# Side-chain changes in a minibinder against GMP synthase

The target was GMP synthase (glutamine-hydrolyzing) from Hoyosellaceae, possibly a single domain of it.

Target sequence: MGERVVTVIENHPSCPLDLLEQSLAMVSLEVVRPYYGDTLPSCDDVGDGLIVLGGYQSAISDDDCPWLPKVRALLRDCVDASIPTLGICLGAQLLALACGGSVNIDADAGLEGGVAEIRWLPEANLDELFGRIAVCCNPMRSPSMHFDVVETLPASATLLGSSAMYPNQIFRIGRRAWGLQCHPEASFGTFRAWATDAATQESMSPSSFLRAYQDREPEIVATAHMVGRSFARVVGCSGR

Starting minibinder: MTEEEKDQELNESAVFKIFFLLSKNPDEPLTEEVAEKMRKFIKQIPDPELRKAFEKFLEEELEFFKEFR

Predicted complex (target, then binder):
Amino acid sequence: MGERVVTVIENHPSCPLDLLEQSLAMVSLEVVRPYYGDTLPSCDDVGDGLIVLGGYQSAISDDDCPWLPKVRALLRDCVDASIPTLGICLGAQLLALACGGSVNIDADAGLEGGVAEIRWLPEANLDELFGRIAVCCNPMRSPSMHFDVVETLPASATLLGSSAMYPNQIFRIGRRAWGLQCHPEASFGTFRAWATDAATQESMSPSSFLRAYQDREPEIVATAHMVGRSFARVVGCSGR
Amino acid sequence: MTEEEKDQELNESAVFKIFFLLSKNPDEPLTEEVAEKMRKFIKQIPDPELRKAFEKFLEEELEFFKEFR
């Protein structure tokens, strides 16, 4: 394997690549921070893969976050070019929007916080990224902290996994673009910060969210390992 | 306790041990020592589809990192 480059779009300083940085240690990571004024790359300059991370922003808050339209355009172009692409939380919502889906801001069912249980659909068993994960981790248990959701998937999307609360949890668009509403990347420290903020916003204690994570931490970290390694394999096979 | 319930407990126990091993040093290749422990726990999985999935995972993990030694 020659050197592979994965571009990582970090939309918010509190939403880093985190655990996936460790599981992707064999690829070269180029982090772009548009909130610091970094220029987004074109599709031709992302290298061998693209990851778009979460954030506290809405997927449609273009006035406050003027880089979001450019992120959606980049995602569209990378999907069209079959560049391995992974969108997490806000990144998954931006991916869905870029490809003709819709998002629901502050969805009526409310906050999905703590550890989400993702139930796989049969299509996941043959998926290039999630096929083995779907068998080994069924359900997949992953950190979750979100108010917004993908409401409708693009017509070209394949749904791979759902939670009881929100059906559009894990999906693929085209050959090699994946959206994950859940947060396999989140370490306890990162998750604690999110849970504390969400609990303050909702006038509640974060204790149940934190306990849910702590009860499952080996599984959460192992899942992050599996996701990162699987994405590295997809990236390693790119252009062949 | 039924056989089905006993098998489910054995699946969950073995899978927890595998997850615990995988949660250690995720940025490093699996050592032969860790791989042998993982094989032992995989053999404890009574569900044959789950066992085969973990066997395949381990094989791929070991093969993937051979290029970095």

All structures and binding effects described here were computed, and none was measured.

## F54M

F54M was predicted to bind much more weakly than the starting design. F54, in the binder's third helix, rested against target C136. Methionine kept that contact, but binder L22 lost target A222 and binder F65 lost target M26. A flexible chain may have braced the interface less well than a rigid ring.

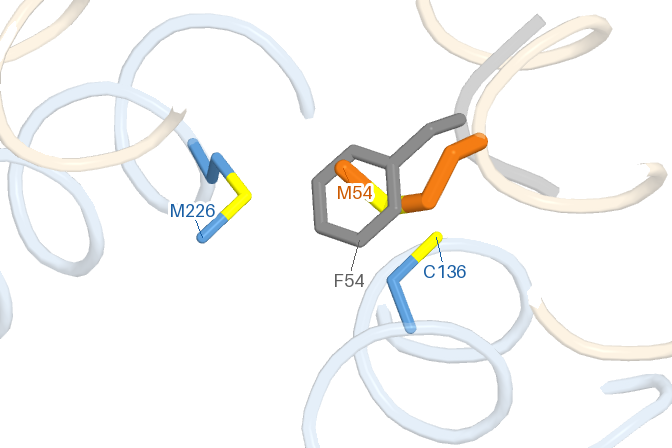
F54M beside target C136 and M226, with the old side chain gray, the new one orange and target residues blue. Throughout, dashed lines are the polar contacts of just the one model drawn; some don't hold up in repeat predictions, and the text doesn't count them.

## F16L

With F16L, the modelled interaction stayed about the same. F16, in the binder's first helix, only grazed target P218, and leucine made no consistent contact with the target. The ring apparently contributed little, and the starting sequence remained the working design.

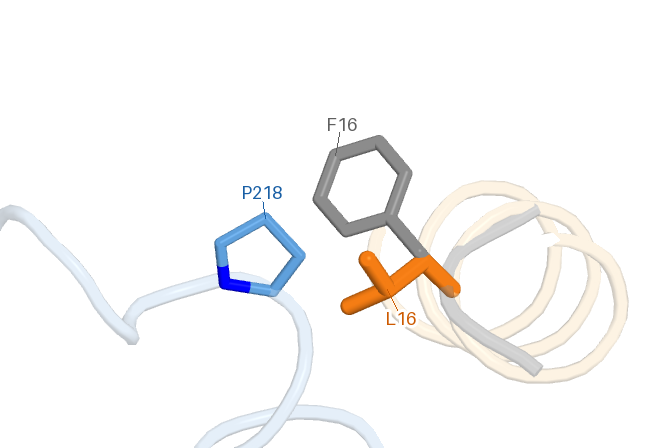
F16L near target P218.

## L22I

L22I came out ahead in the prediction and became the working design. In the first helix, leucine had touched target A222, while isoleucine reached H225 as well. Branching closer to the backbone may have suited this stretch of target helix.

Elsewhere, binder E60 came against target R233, binder E61 lost its salt bridge to that arginine, and the backbone of binder P26 lost a hydrogen bond to target R229. With such mixed adjustments, the new H225 contact was only one possible explanation.

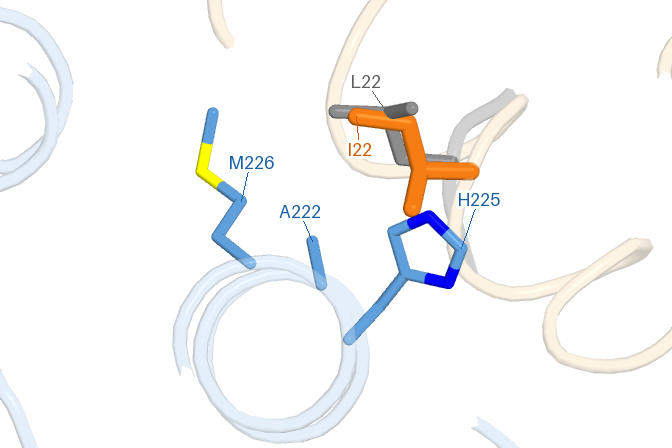
L22I with target A222, H225 and M226.

## F54L

The modelled interaction got far weaker with F54L, which was dropped. In the working design, F54 spanned target C136 and M226, but leucine touched only C136. The binder also settled differently, with its F19, F20 and I22 losing target E219, P218 and A222, respectively. Since methionine had fared badly too, this sulfur-rich patch probably needed a broad aromatic face more than hydrophobicity alone.

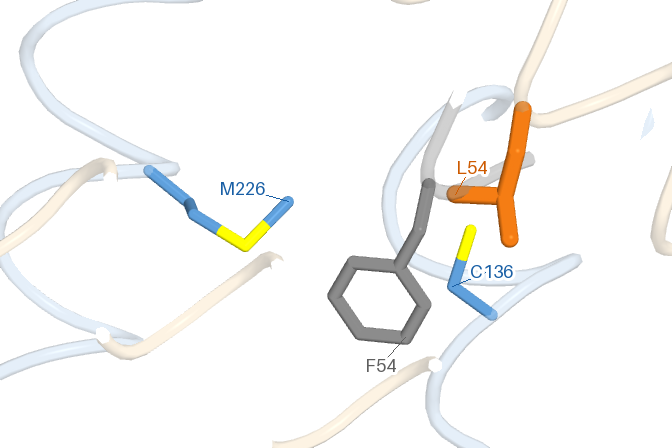
F54L next to target C136 and M226.

## A53V

A53V was less likely to bind, by the model, and was not kept. Alanine in the third helix sat against target V135, and valine added a contact with C136. However, binder L50 came off V135 and binder F54 came off target M226. The extra bulk may have wedged its neighbors away from the surface.

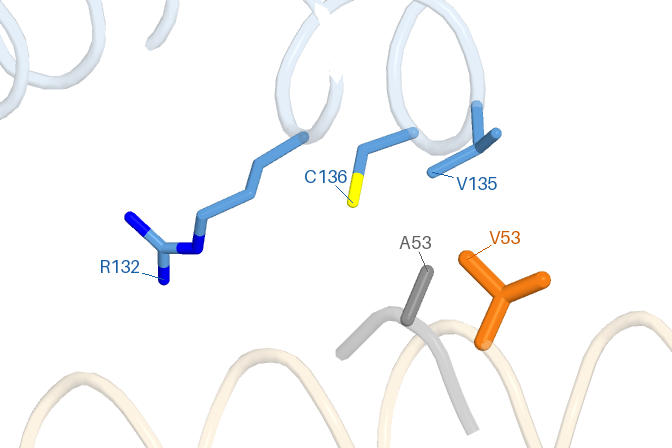
A53V with target R132, V135 and C136.

## F20W

F20W fell behind the working design in the prediction. Both the old and new rings in the first helix lay against target P218, a sensible pairing because aromatic faces stack well on proline. The losses were in the third helix, where binder L50, F54 and K56 parted from target V135, M226 and R132, respectively. The larger ring may have altered how the binder sat, and F20 stayed.

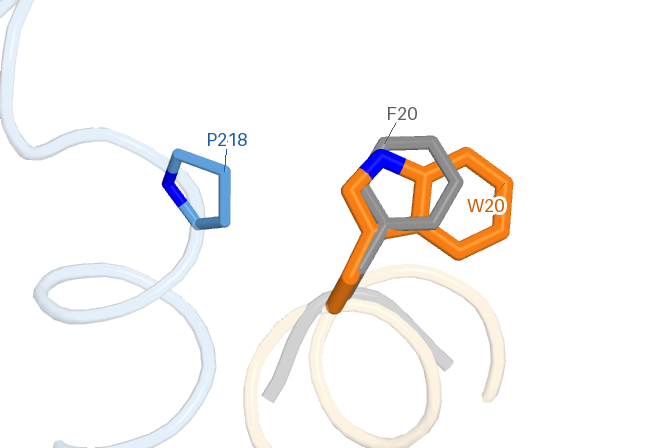
F20W against target P218.

## F19L

F19L was predicted to be harmful and was set aside. From the first helix, phenylalanine covered target C137, E219 and A222. Leucine retained the latter pair but lost C137, presumably for lack of reach. Binder I22 also lost target H225, and binder F54 lost target M226.

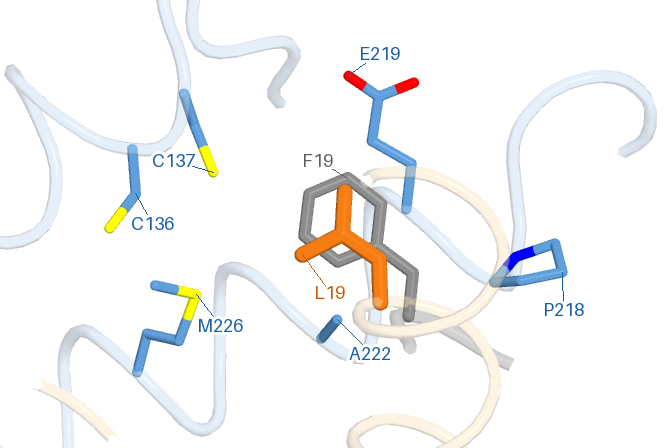
F19L among target residues including C137, E219 and A222.

## F68Y

The prediction hardly moved for F68Y, so the working design kept phenylalanine. At the end of the third helix, either ring leaned on target M26. The added hydroxyl seemed to be tolerated without offering anything useful.

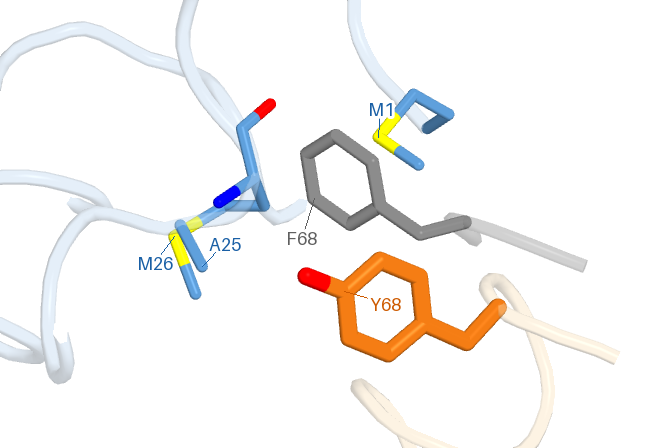
F68Y near target M1, A25 and M26.

## F64Y

The F64Y variant was predicted to bind more tightly, making L22I+F64Y the working design. Phenylalanine in the third helix touched target M26 and R229, and tyrosine extended the contact to A232. Binder F65 also gained target M26, although binder E61 lost some packing against R229.

Tyrosine offers a ring with a polar tip, plausibly a good match where methionine and arginine meet. No hydrogen bond from the hydroxyl appeared, so fuller surface coverage was the more likely explanation.

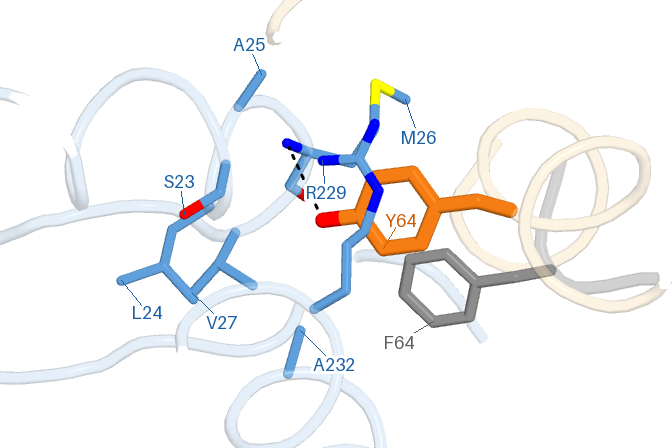
F64Y with nearby target residues, including M26, R229 and A232.

## F19L with Y64 in place

On this background, F19L came out far behind in the prediction and was discarded. Leucine again held target E219 and A222 but missed C137, and binder F54 again lost target M226. Binder L50 picked up target C136, evidently without compensating. The repeated pattern suggested that the F19 ring both reached C137 and helped keep F54 seated.

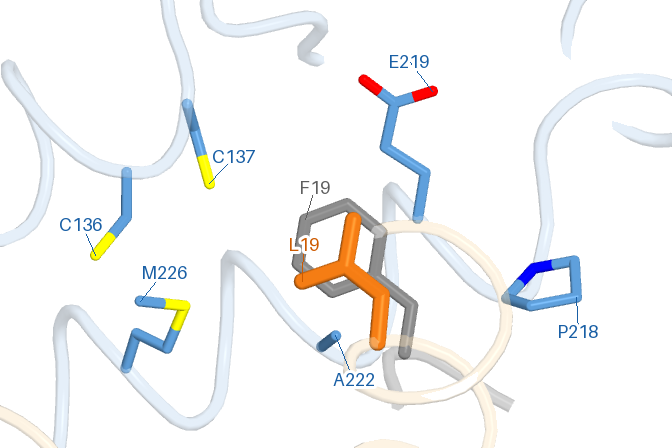
F19L in the Y64 design, with target residues including C137, E219, A222 and M226.

## K56E

K56E was predicted to be harmless, with no clear benefit, and was not carried forward. Lysine in the third helix lay alongside target R132 despite their like charges, and glutamate formed a salt bridge with it. Exposed ion pairs often earn little because water competes for both partners, which may explain the flat result.

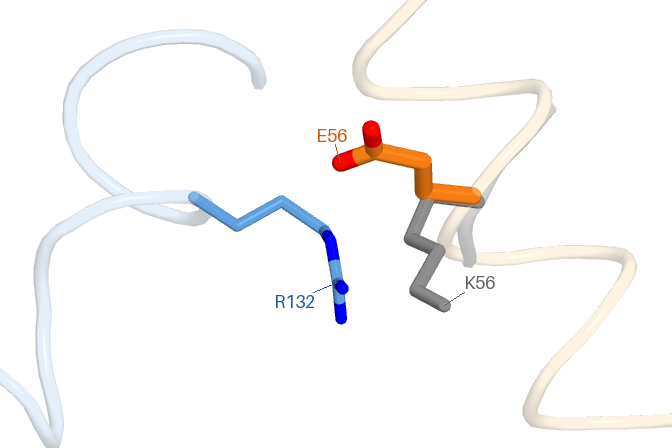
K56E beside target R132.

## F57L

F57L made the modelled interaction weaker, so F57 was retained. Its ring, in the third helix, contacted target H225 and M226. Leucine kept M226 but traded H225 for target R132, while binder F54 lost its own hold on M226. A flat ring probably fitted against histidine and methionine better than a branched aliphatic chain did.

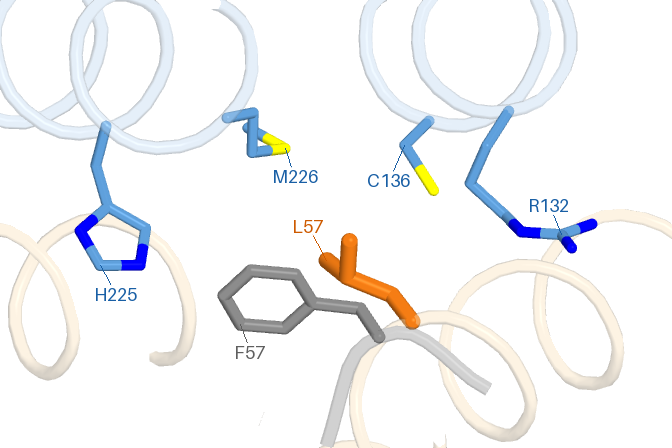
F57L with target R132, C136, H225 and M226.

## F20Y

By the model, F20Y was much less likely to bind, and the working design stood. Tyrosine still met target P218, yet binder L50, F54 and F57 lost target V135, M226 and H225, respectively. The local contact did not explain so large a penalty. As tryptophan had also fallen behind, this position seemed intolerant of larger rings carrying polar groups.

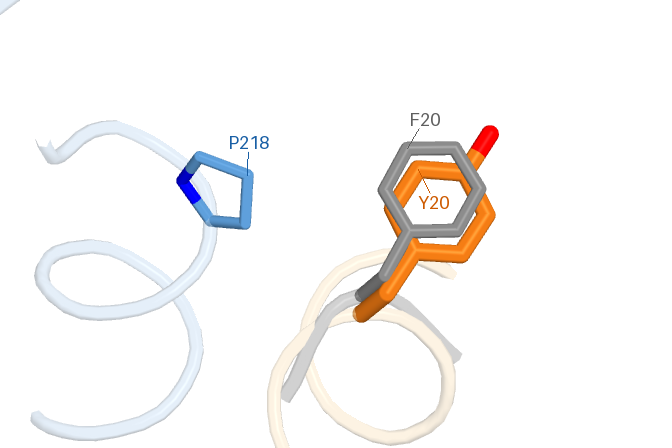
F20Y at target P218.

## R69Q

R69Q left predicted binding essentially unchanged and was not adopted. Neither arginine nor glutamine at the binder's C-terminus made a lasting contact with the target, so removing the side-chain charge presumably mattered little.

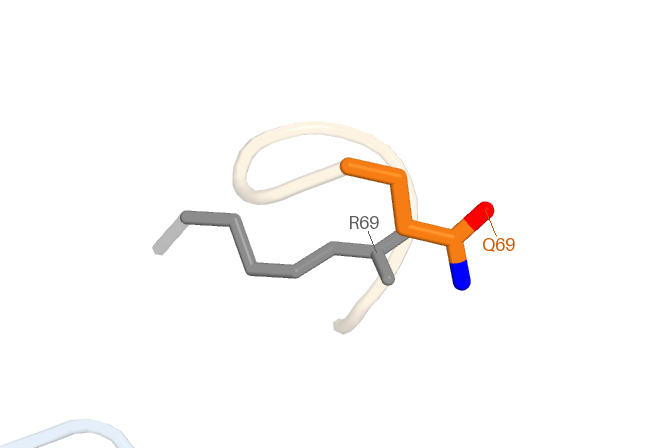
R69Q with the old binder laid onto the new pose and no target residue close enough to draw.

## A53S

The model predicted much weaker binding for A53S, and alanine stayed. Serine still touched target V135, but binder L50 lost that residue, and binder I22 and P26 lost their packing and backbone hydrogen bond, respectively, with target H225. A hydroxyl is costly to bury against valine, and serine favors helices less than alanine does. Together with A53V, this pointed to a site needing something both small and nonpolar.

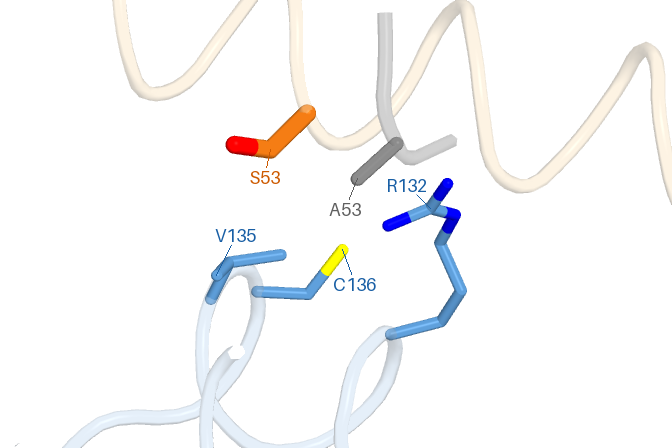
A53S alongside target R132, V135 and C136.

## F68Y with Y64 in place

Here F68Y finished roughly level with the working design in the prediction and was not kept. F68 now touched target M26 and A232, whereas tyrosine touched only M26, and binder E61 lost its packing against target H225. These differences apparently cost little, consistent with a forgiving edge of the interface.

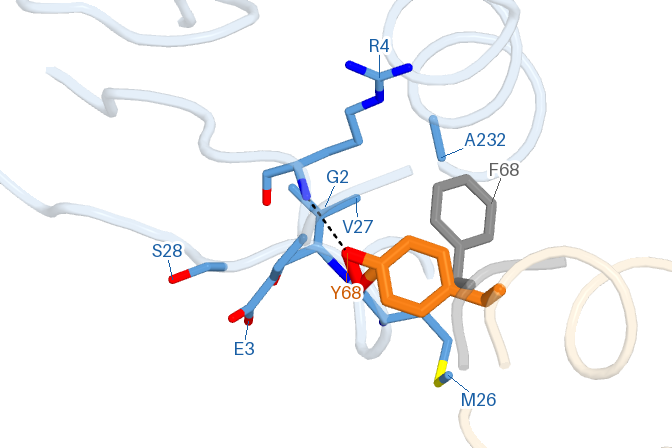
F68Y in the Y64 design, with target residues including M26, V27 and A232.

## The resulting design and the target's preferences

The best design overall was L22I+F64Y. It came out ahead of the start in the prediction, and its interface was modelled with confidence.

Final sequence: MTEEEKDQELNESAVFKIFFLISKNPDEPLTEEVAEKMRKFIKQIPDPELRKAFEKFLEEELEYFKEFR

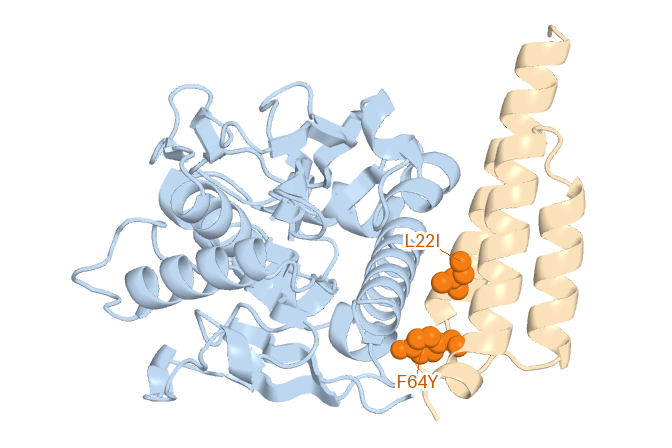
The whole final complex, with the target pale blue, the binder pale orange and the L22I and F64Y side chains as orange spheres.

The predictions favored a core of binder phenylalanines: F19 on target C137, E219 and A222, F20 on target P218, F54 on target C136 and M226, and F57 on target H225 and M226. Around it, they preferred a small nonpolar residue at binder position 53 against target V135, isoleucine at 22 against target A222 and H225, and tyrosine at 64 across target M26, R229 and A232.

In the final model, binder E60, E61 and E67 formed salt bridges with the target's arginines (R132, R229 and R233), and the backbone of binder P26 hydrogen-bonded to target H225. These positions were never varied, so their importance remained untested. Binder positions 16, 56, 68 and 69 tolerated the changes tried, and an added salt bridge at 56 brought no clear predicted gain.

The predictions argued against aliphatic replacements at binder positions 19, 54 and 57, larger or more polar rings at 20, and extra bulk or a hydroxyl at 53. Many of those variants kept their local contact while loosening others, most often between binder F54 and target M226, so the model favored side chains that fitted their own patch and left the rest of the core seated.